# Design review: a minibinder for a YceI-like protein

The target was the lipid/polyisoprenoid-binding YceI-like domain-containing protein from Cytophagia.

Target sequence: MRTLRIITSALFLVFVVQAEAQEKYEIVDGSGYLVISGKSNTSEWMLKSNQLKGDAQILMNGDQLQHLSRVIVNIDAKTIKNAENKRMTKKAQSVLLTEDNPLVTFFAYGFSQLNDEPMQMHGNLYMAGKNVDLLFTFSTRMQDEIVWIVATAESKFSAFGLEPPTDFGGAVQCEDDLKIEVQLPLVKANDIK

Starting binder: DEESEKEGTIELEVDKETYEVLKRMKSFFLEVGKREVLKVHIEEFKKDGDLYRIRARYERLPL

The predicted pose of the binder on its target:
Amino acid sequence: MRTLRIITSALFLVFVVQAEAQEKYEIVDGSGYLVISGKSNTSEWMLKSNQLKGDAQILMNGDQLQHLSRVIVNIDAKTIKNAENKRMTKKAQSVLLTEDNPLVTFFAYGFSQLNDEPMQMHGNLYMAGKNVDLLFTFSTRMQDEIVWIVATAESKFSAFGLEPPTDFGGAVQCEDDLKIEVQLPLVKANDIK
Amino acid sequence: DEESEKEGTIELEVDKETYEVLKRMKSFFLEVGKREVLKVHIEEFKKDGDLYRIRARYERLPL
């Protein structure tokens, strides 16, 4: 059983190319955000965190993103909230099981050649104790040496093993569908103050 | 057809930060080329000095 040798050889070539070409970029403190949103029978709801930490390995060619190979974003789960609605925030923290699962992590690994639109990346979101597969549609831009990545994906409460929540004795009932939006401002690691 | 192999085994050397994330996730997507994506299920975590390695099974996603 030597299938490892064949796959290792092919992956080794890919890894060597990525290692030679990529630079580490870090999330600019306080500038990025994660939004989780959806619908209920009465309204649209949203939760937001702007306390994202992490980094990405990126190859740029001038202002063009050429590869985006490893992305790690860590978020304190209790910062995912609605700042204008304390009741919703408390409900969200209970539903997302934040007490036992205080870290939300987004992870993507590999490389993409990025000249087709829309650009898409497979990734994983660890939240509420579950690792959920996501397909992100994303775009990038560079402005003032900041690489901005804007990405969206669709998911469901049930993908996380959660029931769509209810409130007010059942008068408010959320749909299963979720939308996930992420905005990441990234700077080269050696541009840190 | 070797290019159409649906599943197999892979070993990756990763940095420490990636290794620690993967211990929580246990599985992930790996993009290996133009529109070629593997879903990877980690079977073993190996640390040998400063080398962080994982051994995994994968399945190839359809295009």

All structures and binding outcomes here were predicted from modeled complexes, not measured.

## 1. Position 30

Changing binder leucine 30 to phenylalanine was predicted to be beneficial. In the binder's second strand, the leucine had rested against target Tyr109; the ring also reached Gly110, plausibly covering more surface. The binder shifted, gaining a salt bridge from its Glu17 to target Lys24 but losing some hydrogen bonding to target Asn131. This candidate became the running best.

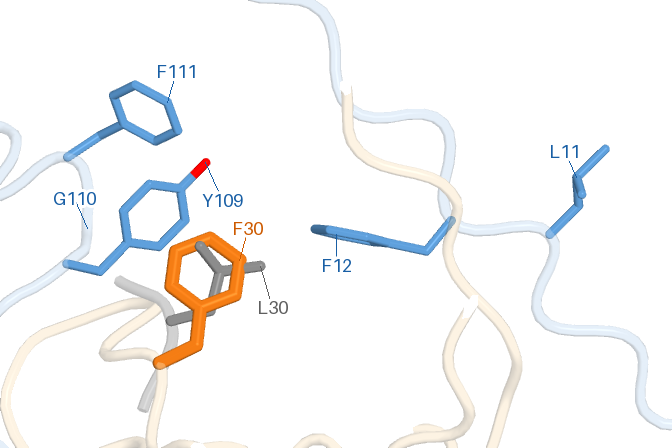
Leucine 30 to phenylalanine near target Tyr109 and Gly110, with the old side chain gray, the new one orange and target residues blue. Here and below, any dashes link polar atoms that lie close in one sampled model; a bond that most other predictions lack is treated as absent in the text.

## 2. Position 15

The predicted effect of aspartate 15 to histidine, in a binder loop, was neutral. A salt bridge to target Arg70 gave way to hydrogen bonds with target Glu20 as the binder moved, so the bridge appeared replaceable. The substitution was not kept.

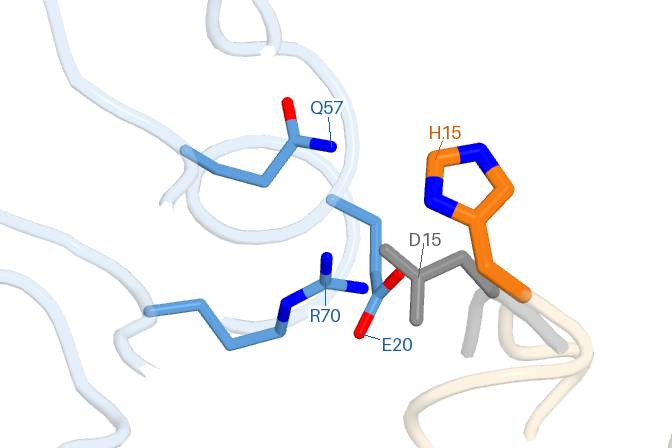
Aspartate 15 to histidine, with target Glu20, Gln57 and Arg70.

## 3. Positions 10, 15, 28 and 30

Together, isoleucine 10 to valine, aspartate 15 to tryptophan, phenylalanine 28 to serine and phenylalanine 30 to valine were expected to hurt greatly. No reliable binding arrangement emerged. Removing the second-strand rings that had covered target Phe107 and Tyr109 was a plausible cause, though the candidate also removed the charge that paired with target Arg70.

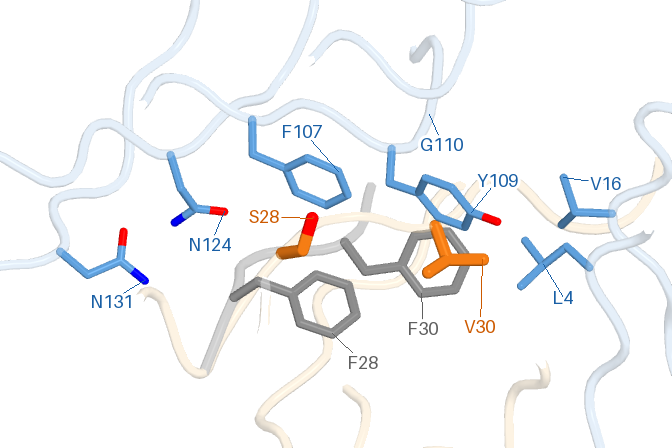
Phenylalanine 30 to valine and phenylalanine 28 to serine, with target Phe107, Tyr109 and Gly110.

## 4. Positions 29 and 31

Phenylalanine 29 to lysine and glutamate 31 to arginine, both in the second strand, had a strongly negative predicted effect. The lysine formed a salt bridge with target Asp133 but gave up the ring's contacts with Asn124, Asn131 and Val132. The arginine lost the glutamate's hydrogen bonds to target Ser112 and His122 and only grazed the surface. The new charge pair apparently could not repay these losses.

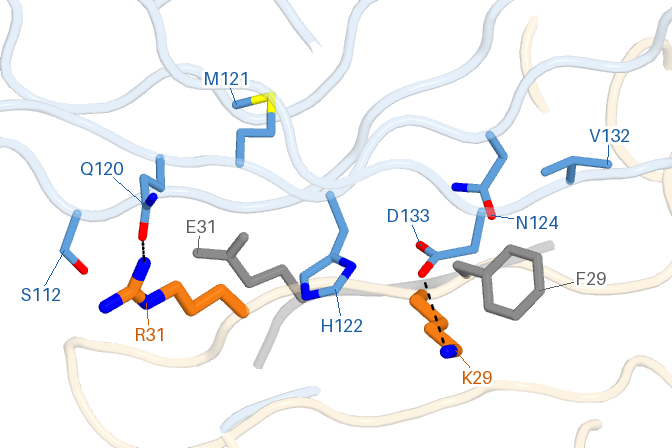
Glutamate 31 to arginine and phenylalanine 29 to lysine, with target Ser112, His122, Asn124 and Asp133.

## 5. Positions 15, 27, 37 and 58

This candidate combined aspartate 15 to glutamate, serine 27 to glycine, valine 37 to isoleucine and tyrosine 58 to phenylalanine, and was predicted to be highly deleterious. The contacts did not explain why. Binder positions 15, 27 and 37 still met target Arg70, Asn131 and His122, respectively, and position 58 stayed off the interface. Glycine might have loosened the second strand, but that was not tested alone.

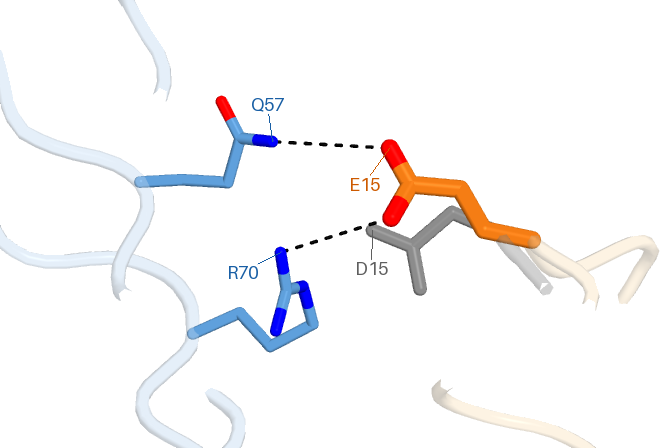
Aspartate 15 to glutamate, with target Gln57 and Arg70.

## 6. Positions 25 and 29

Methionine 25 to leucine with phenylalanine 29 to tryptophan was expected to help. In the first helix, the leucine kept contact with target Phe107 and Tyr126, traded Asn124 for Thr105 and restored a backbone hydrogen bond to Asn131. The tryptophan left target Asn131 and Val132 for His122, Leu134 and Leu135, and hydrogen-bonded to Asp133. Its larger ring and NH donor seemed suited to this mixed surface, although neither substitution was isolated. Both entered the running best.

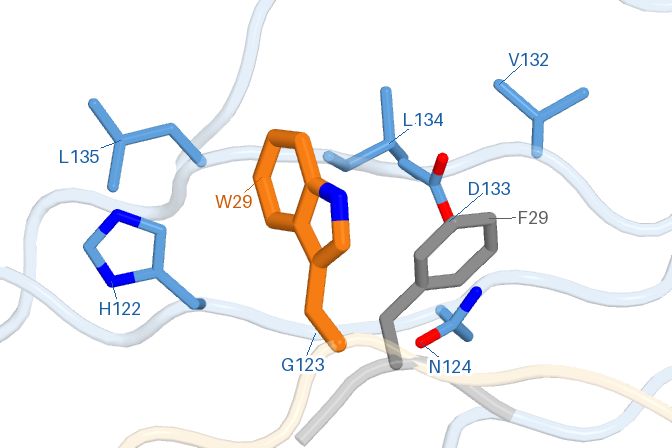
Phenylalanine 29 to tryptophan, with target His122, Asp133, Leu134 and Leu135.

## 7. Position 32

Valine 32 to leucine was predicted to be neutral. This second-strand position had no lasting target contact, and the longer side chain merely brushed target Phe111, probably too lightly to matter. The running best stood.

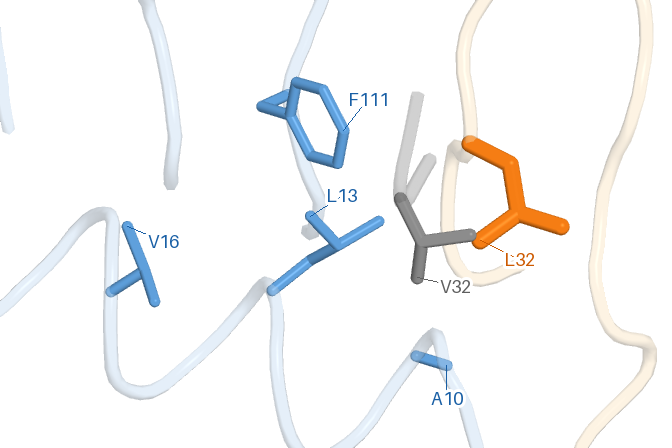
Valine 32 to leucine, with target Phe111.

## 8. Positions 31 and 33

Little change was expected from glutamate 31 to glutamine with glycine 33 to serine, both in the second strand. The glutamine lost a hydrogen bond to target Ser112, kept one to His122 and extended the backbone pairing from Tyr109 to Phe111, suggesting that a negative charge was unnecessary. The serine only skimmed target Phe111. Neither was kept.

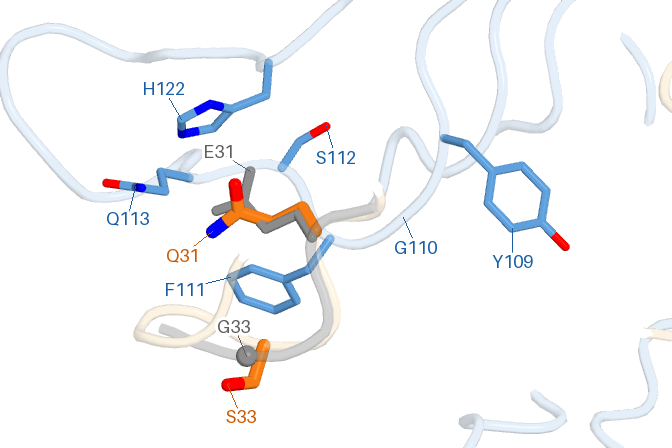
Glutamate 31 to glutamine and glycine 33 to serine, with target Tyr109, Phe111, Ser112 and His122.

## 9. Positions 21 and 28

Valine 21 to isoleucine and phenylalanine 28 to leucine were together expected to hurt severely. Both stayed against target Phe107, but the helix residue at 21 lost target Thr105 and the strand residue at 28 lost Tyr109. The binder also moved, breaking its salt bridge to target Lys24. This patch seemed to need a particular shape as well as hydrophobicity.

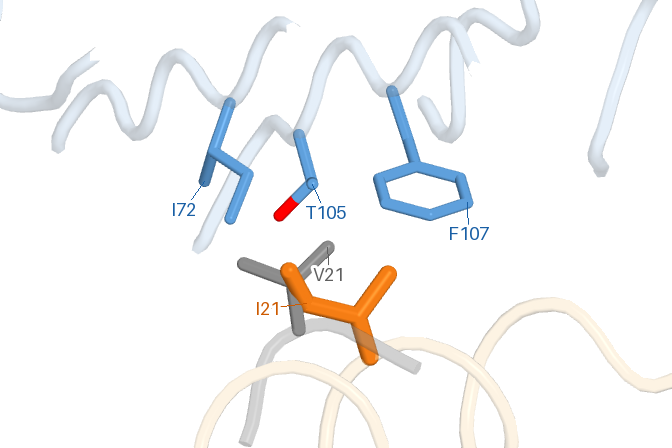
Valine 21 to isoleucine, with target Ile72, Thr105 and Phe107.

## 10. Positions 5 and 12

The predicted effect of glutamate 5 to aspartate with leucine 12 to alanine was negative. Loop position 5 had no lasting target contact, and first-strand position 12 lost only a glancing one with target Tyr109. That explained little; the smaller alanine might have weakened the binder's own packing.

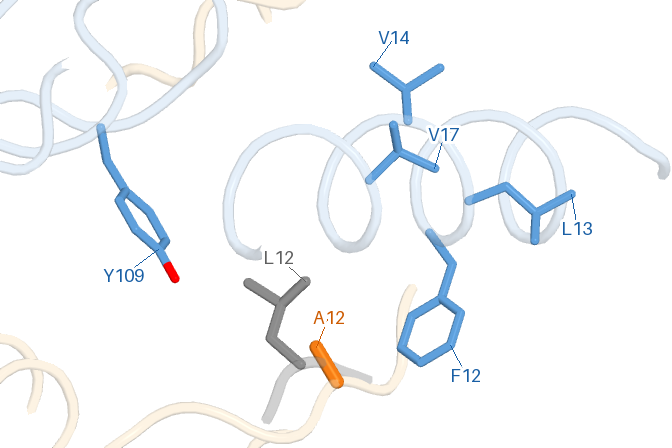
Leucine 12 to alanine, with target Phe12, Leu13 and Tyr109.

## 11. Positions 30 and 35

Phenylalanine 30 to methionine with arginine 35 to lysine was predicted to be neutral. The methionine still lay against target Tyr109, while loop position 35 stayed clear of the target. A long, flexible hydrophobic chain could apparently stand in for the ring. The running best was unchanged.

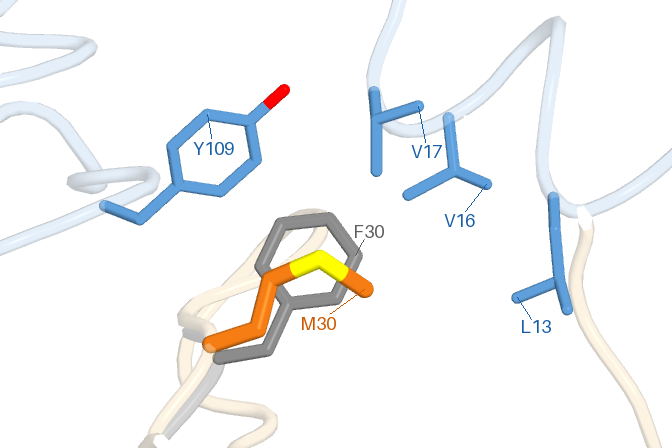
Phenylalanine 30 to methionine, with target Tyr109.

## 12. Positions 24 and 33

For arginine 24 to tyrosine with glycine 33 to leucine, no real change was predicted. On the first helix, the tyrosine kept the arginine's contact with target Leu103 and hydrogen bond to Thr105, while exchanging a hydrogen bond to Asn74 for contact with Tyr126. That looked like an even trade, and the leucine found no target partner. Neither was retained.

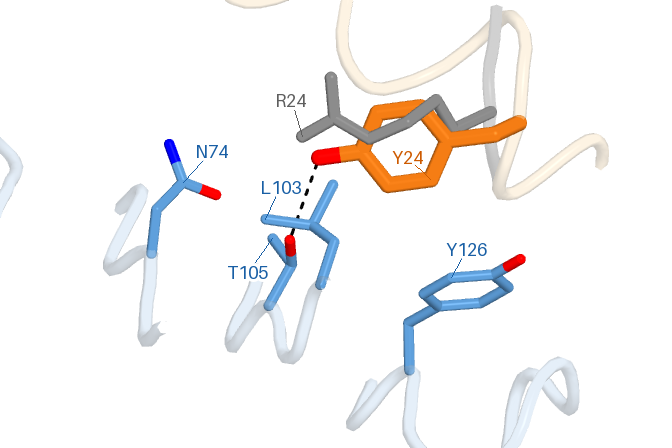
Arginine 24 to tyrosine, with target Asn74, Leu103, Thr105 and Tyr126.

## 13. Positions 22, 25, 30 and 33

Leucine 22 to valine, leucine 25 to glutamine, phenylalanine 30 to tyrosine and glycine 33 to alanine had a strongly negative predicted effect. The binder could not be placed with confidence. Both helix leucines had leaned on target Phe107, so shortening one and making the other polar might have undermined that patch, though the strand substitutions could also have contributed.

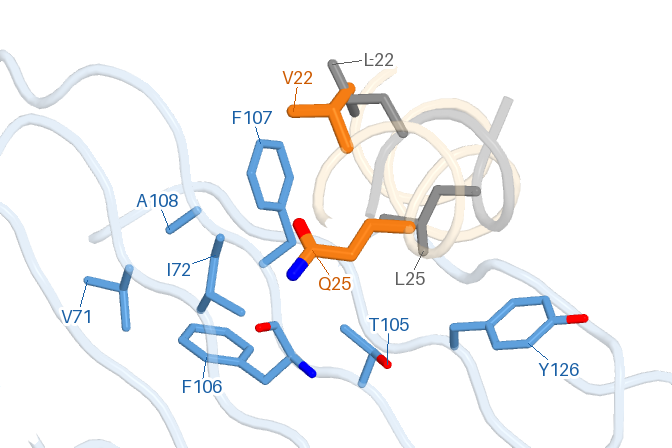
Leucine 25 to glutamine and leucine 22 to valine, laid onto the earlier design's pose, with target Thr105, Phe107 and Tyr126.

## 14. Positions 12 and 28

Leucine 12 to tyrosine with phenylalanine 28 to tyrosine was expected neither to help nor to hurt. Binder Tyr28 preserved the contacts with target Phe107 and Tyr109, suggesting room for a hydroxyl on the ring. Binder Tyr12 reached target Phe15 without evident gain. The running best remained in place.

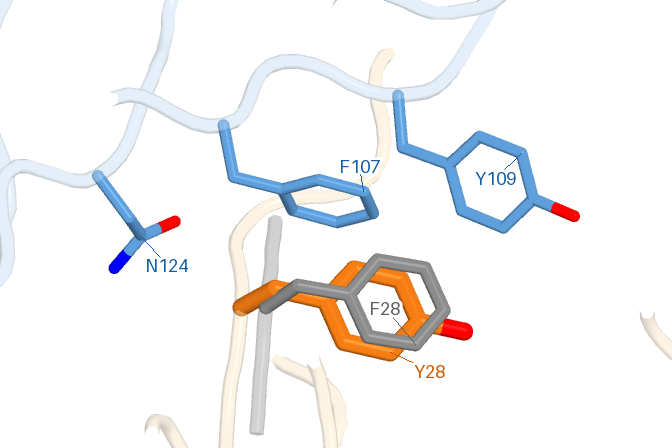
Phenylalanine 28 to tyrosine, with target Phe107, Tyr109 and Asn124.

## 15. Positions 9, 10, 24 and 28

A candidate with threonine 9 to tyrosine, isoleucine 10 to leucine, arginine 24 to asparagine and phenylalanine 28 to tyrosine was predicted to be very deleterious. Binder Tyr28 kept its contacts and had been tolerated before, which pointed toward the other substitutions. First-strand positions 9 and 10 now approached the target's N-terminus, and the asparagine met target Tyr126 in place of Asn74, Leu103 and Thr105. The accompanying shift pulled binder Trp29 off target Leu134 and Leu135.

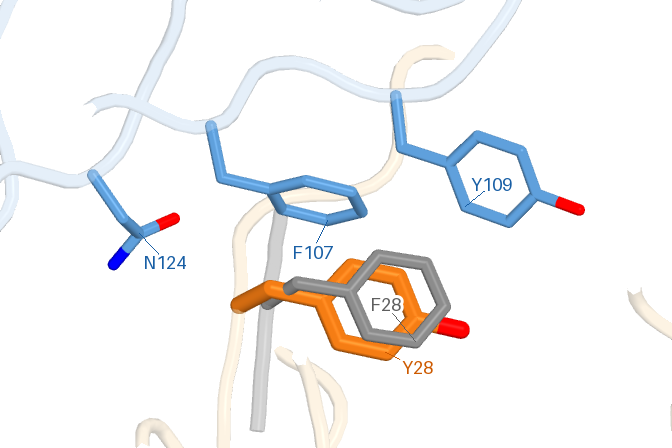
Phenylalanine 28 to tyrosine, with target Phe107, Tyr109 and Asn124.

## 16. Positions 12, 17, 21 and 30

Leucine 12 to phenylalanine, glutamate 17 to glutamine, valine 21 to alanine and phenylalanine 30 to aspartate were expected to hurt greatly. On the helix, the glutamine lost the salt bridge to target Lys24, and the alanine kept target Ile72 but no longer reached Thr105 or Phe107. The aspartate put a charge against the ring of target Tyr109, while binder Phe12 made only faint contact. Several losses probably added up.

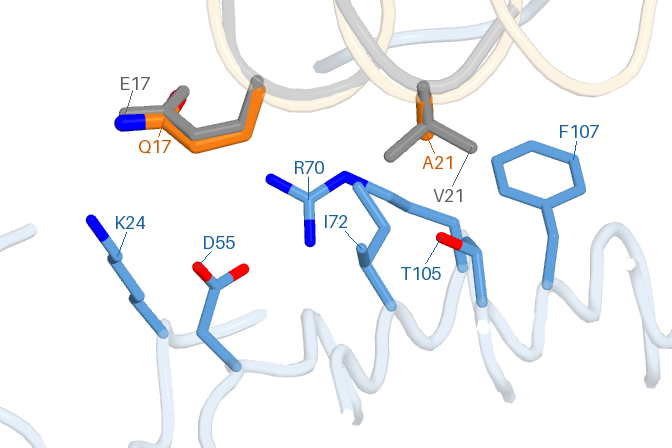
Valine 21 to alanine and glutamate 17 to glutamine, with target Lys24, Ile72, Thr105 and Phe107.

## 17. Position 34

The predicted effect of lysine 34 to arginine was neutral. This loop residue went from grazing target Asp116 to forming a salt bridge with it, perhaps too exposed to solvent to add much. It was not kept.

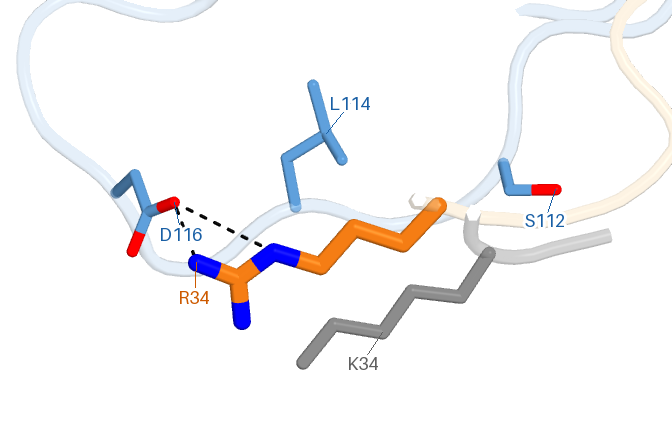
Lysine 34 to arginine, with target Asp116.

## 18. Positions 24, 31, 33 and 34

Arginine 24 to isoleucine, glutamate 31 to arginine, glycine 33 to serine and lysine 34 to arginine were predicted to be beneficial together. The isoleucine gave up the helix's hydrogen bonds at this position for nonpolar contact with target Tyr126. Binder Arg31 lost the glutamate's side-chain hydrogen bonds but paired its backbone with target Tyr109 and Phe111 and lay against His122, unlike its loose fit alongside binder Lys29 in candidate 4. Binder Arg34 bridged to target Asp116 and hydrogen-bonded to Gln113, while Ser33 just brushed target Phe111. No single substitution could be credited, and all entered the running best.

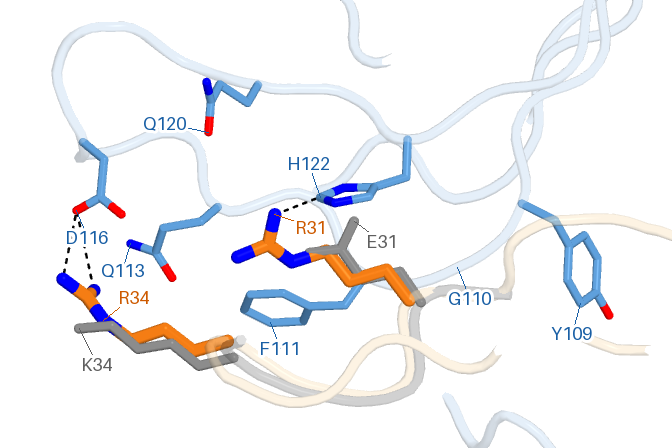
Glutamate 31 to arginine and lysine 34 to arginine, with target Tyr109, Phe111, Gln113, Asp116 and His122.

Candidate 18, which also carried the substitutions from candidates 1 and 6, was the overall best. It had a confidently modeled interface and was predicted to bind far better than the start.

Final binder: DEESEKEGTIELEVDKETYEVLKILKSFWFRVSRREVLKVHIEEFKKDGDLYRIRARYERLPL

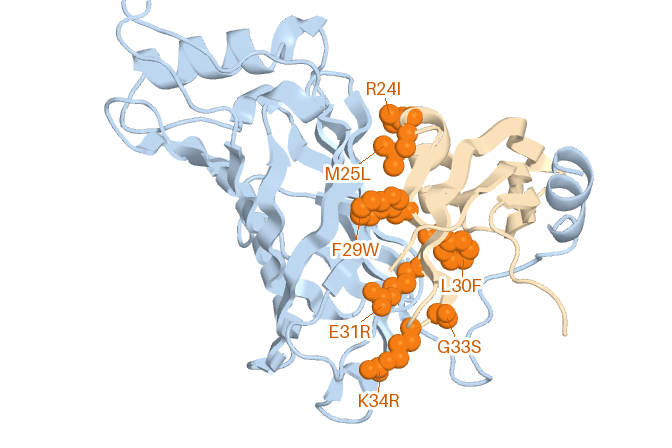
The final complex, with the target pale blue, the binder pale orange and side chains that differ from the start as orange spheres.

## What the predictions favored

The predictions favored hydrophobic cover over the target's strand face around Phe107 and Tyr109. The binder supplied it with Val21, Leu22 and Leu25, an aromatic ring at 28, and phenylalanine or methionine at 30. Binder Trp29 suited the neighboring target patch of His122, Asp133, Leu134 and Leu135.

Binder backbone hydrogen bonds anchored position 31 to target Tyr109 and Phe111, position 29 to Asn124, and positions 25 and 27 to Asn131. The side chains at binder positions 24 and 31 could vary, depending on their neighbors. Around the edge, binder Asp15, Glu17, Arg34 and Lys39 complemented target Arg70, Lys24, Asp116 and Asp133, respectively, although gaining or losing a salt bridge often changed little.

The predictions disfavored candidates that reshaped Val21, removed the ring at 28, or put small or polar residues at binder positions 22, 25, 29 or 30. Those substitutions always came in combinations, so the evidence supported protecting the hydrophobic patch as a whole more firmly than any rule for one position.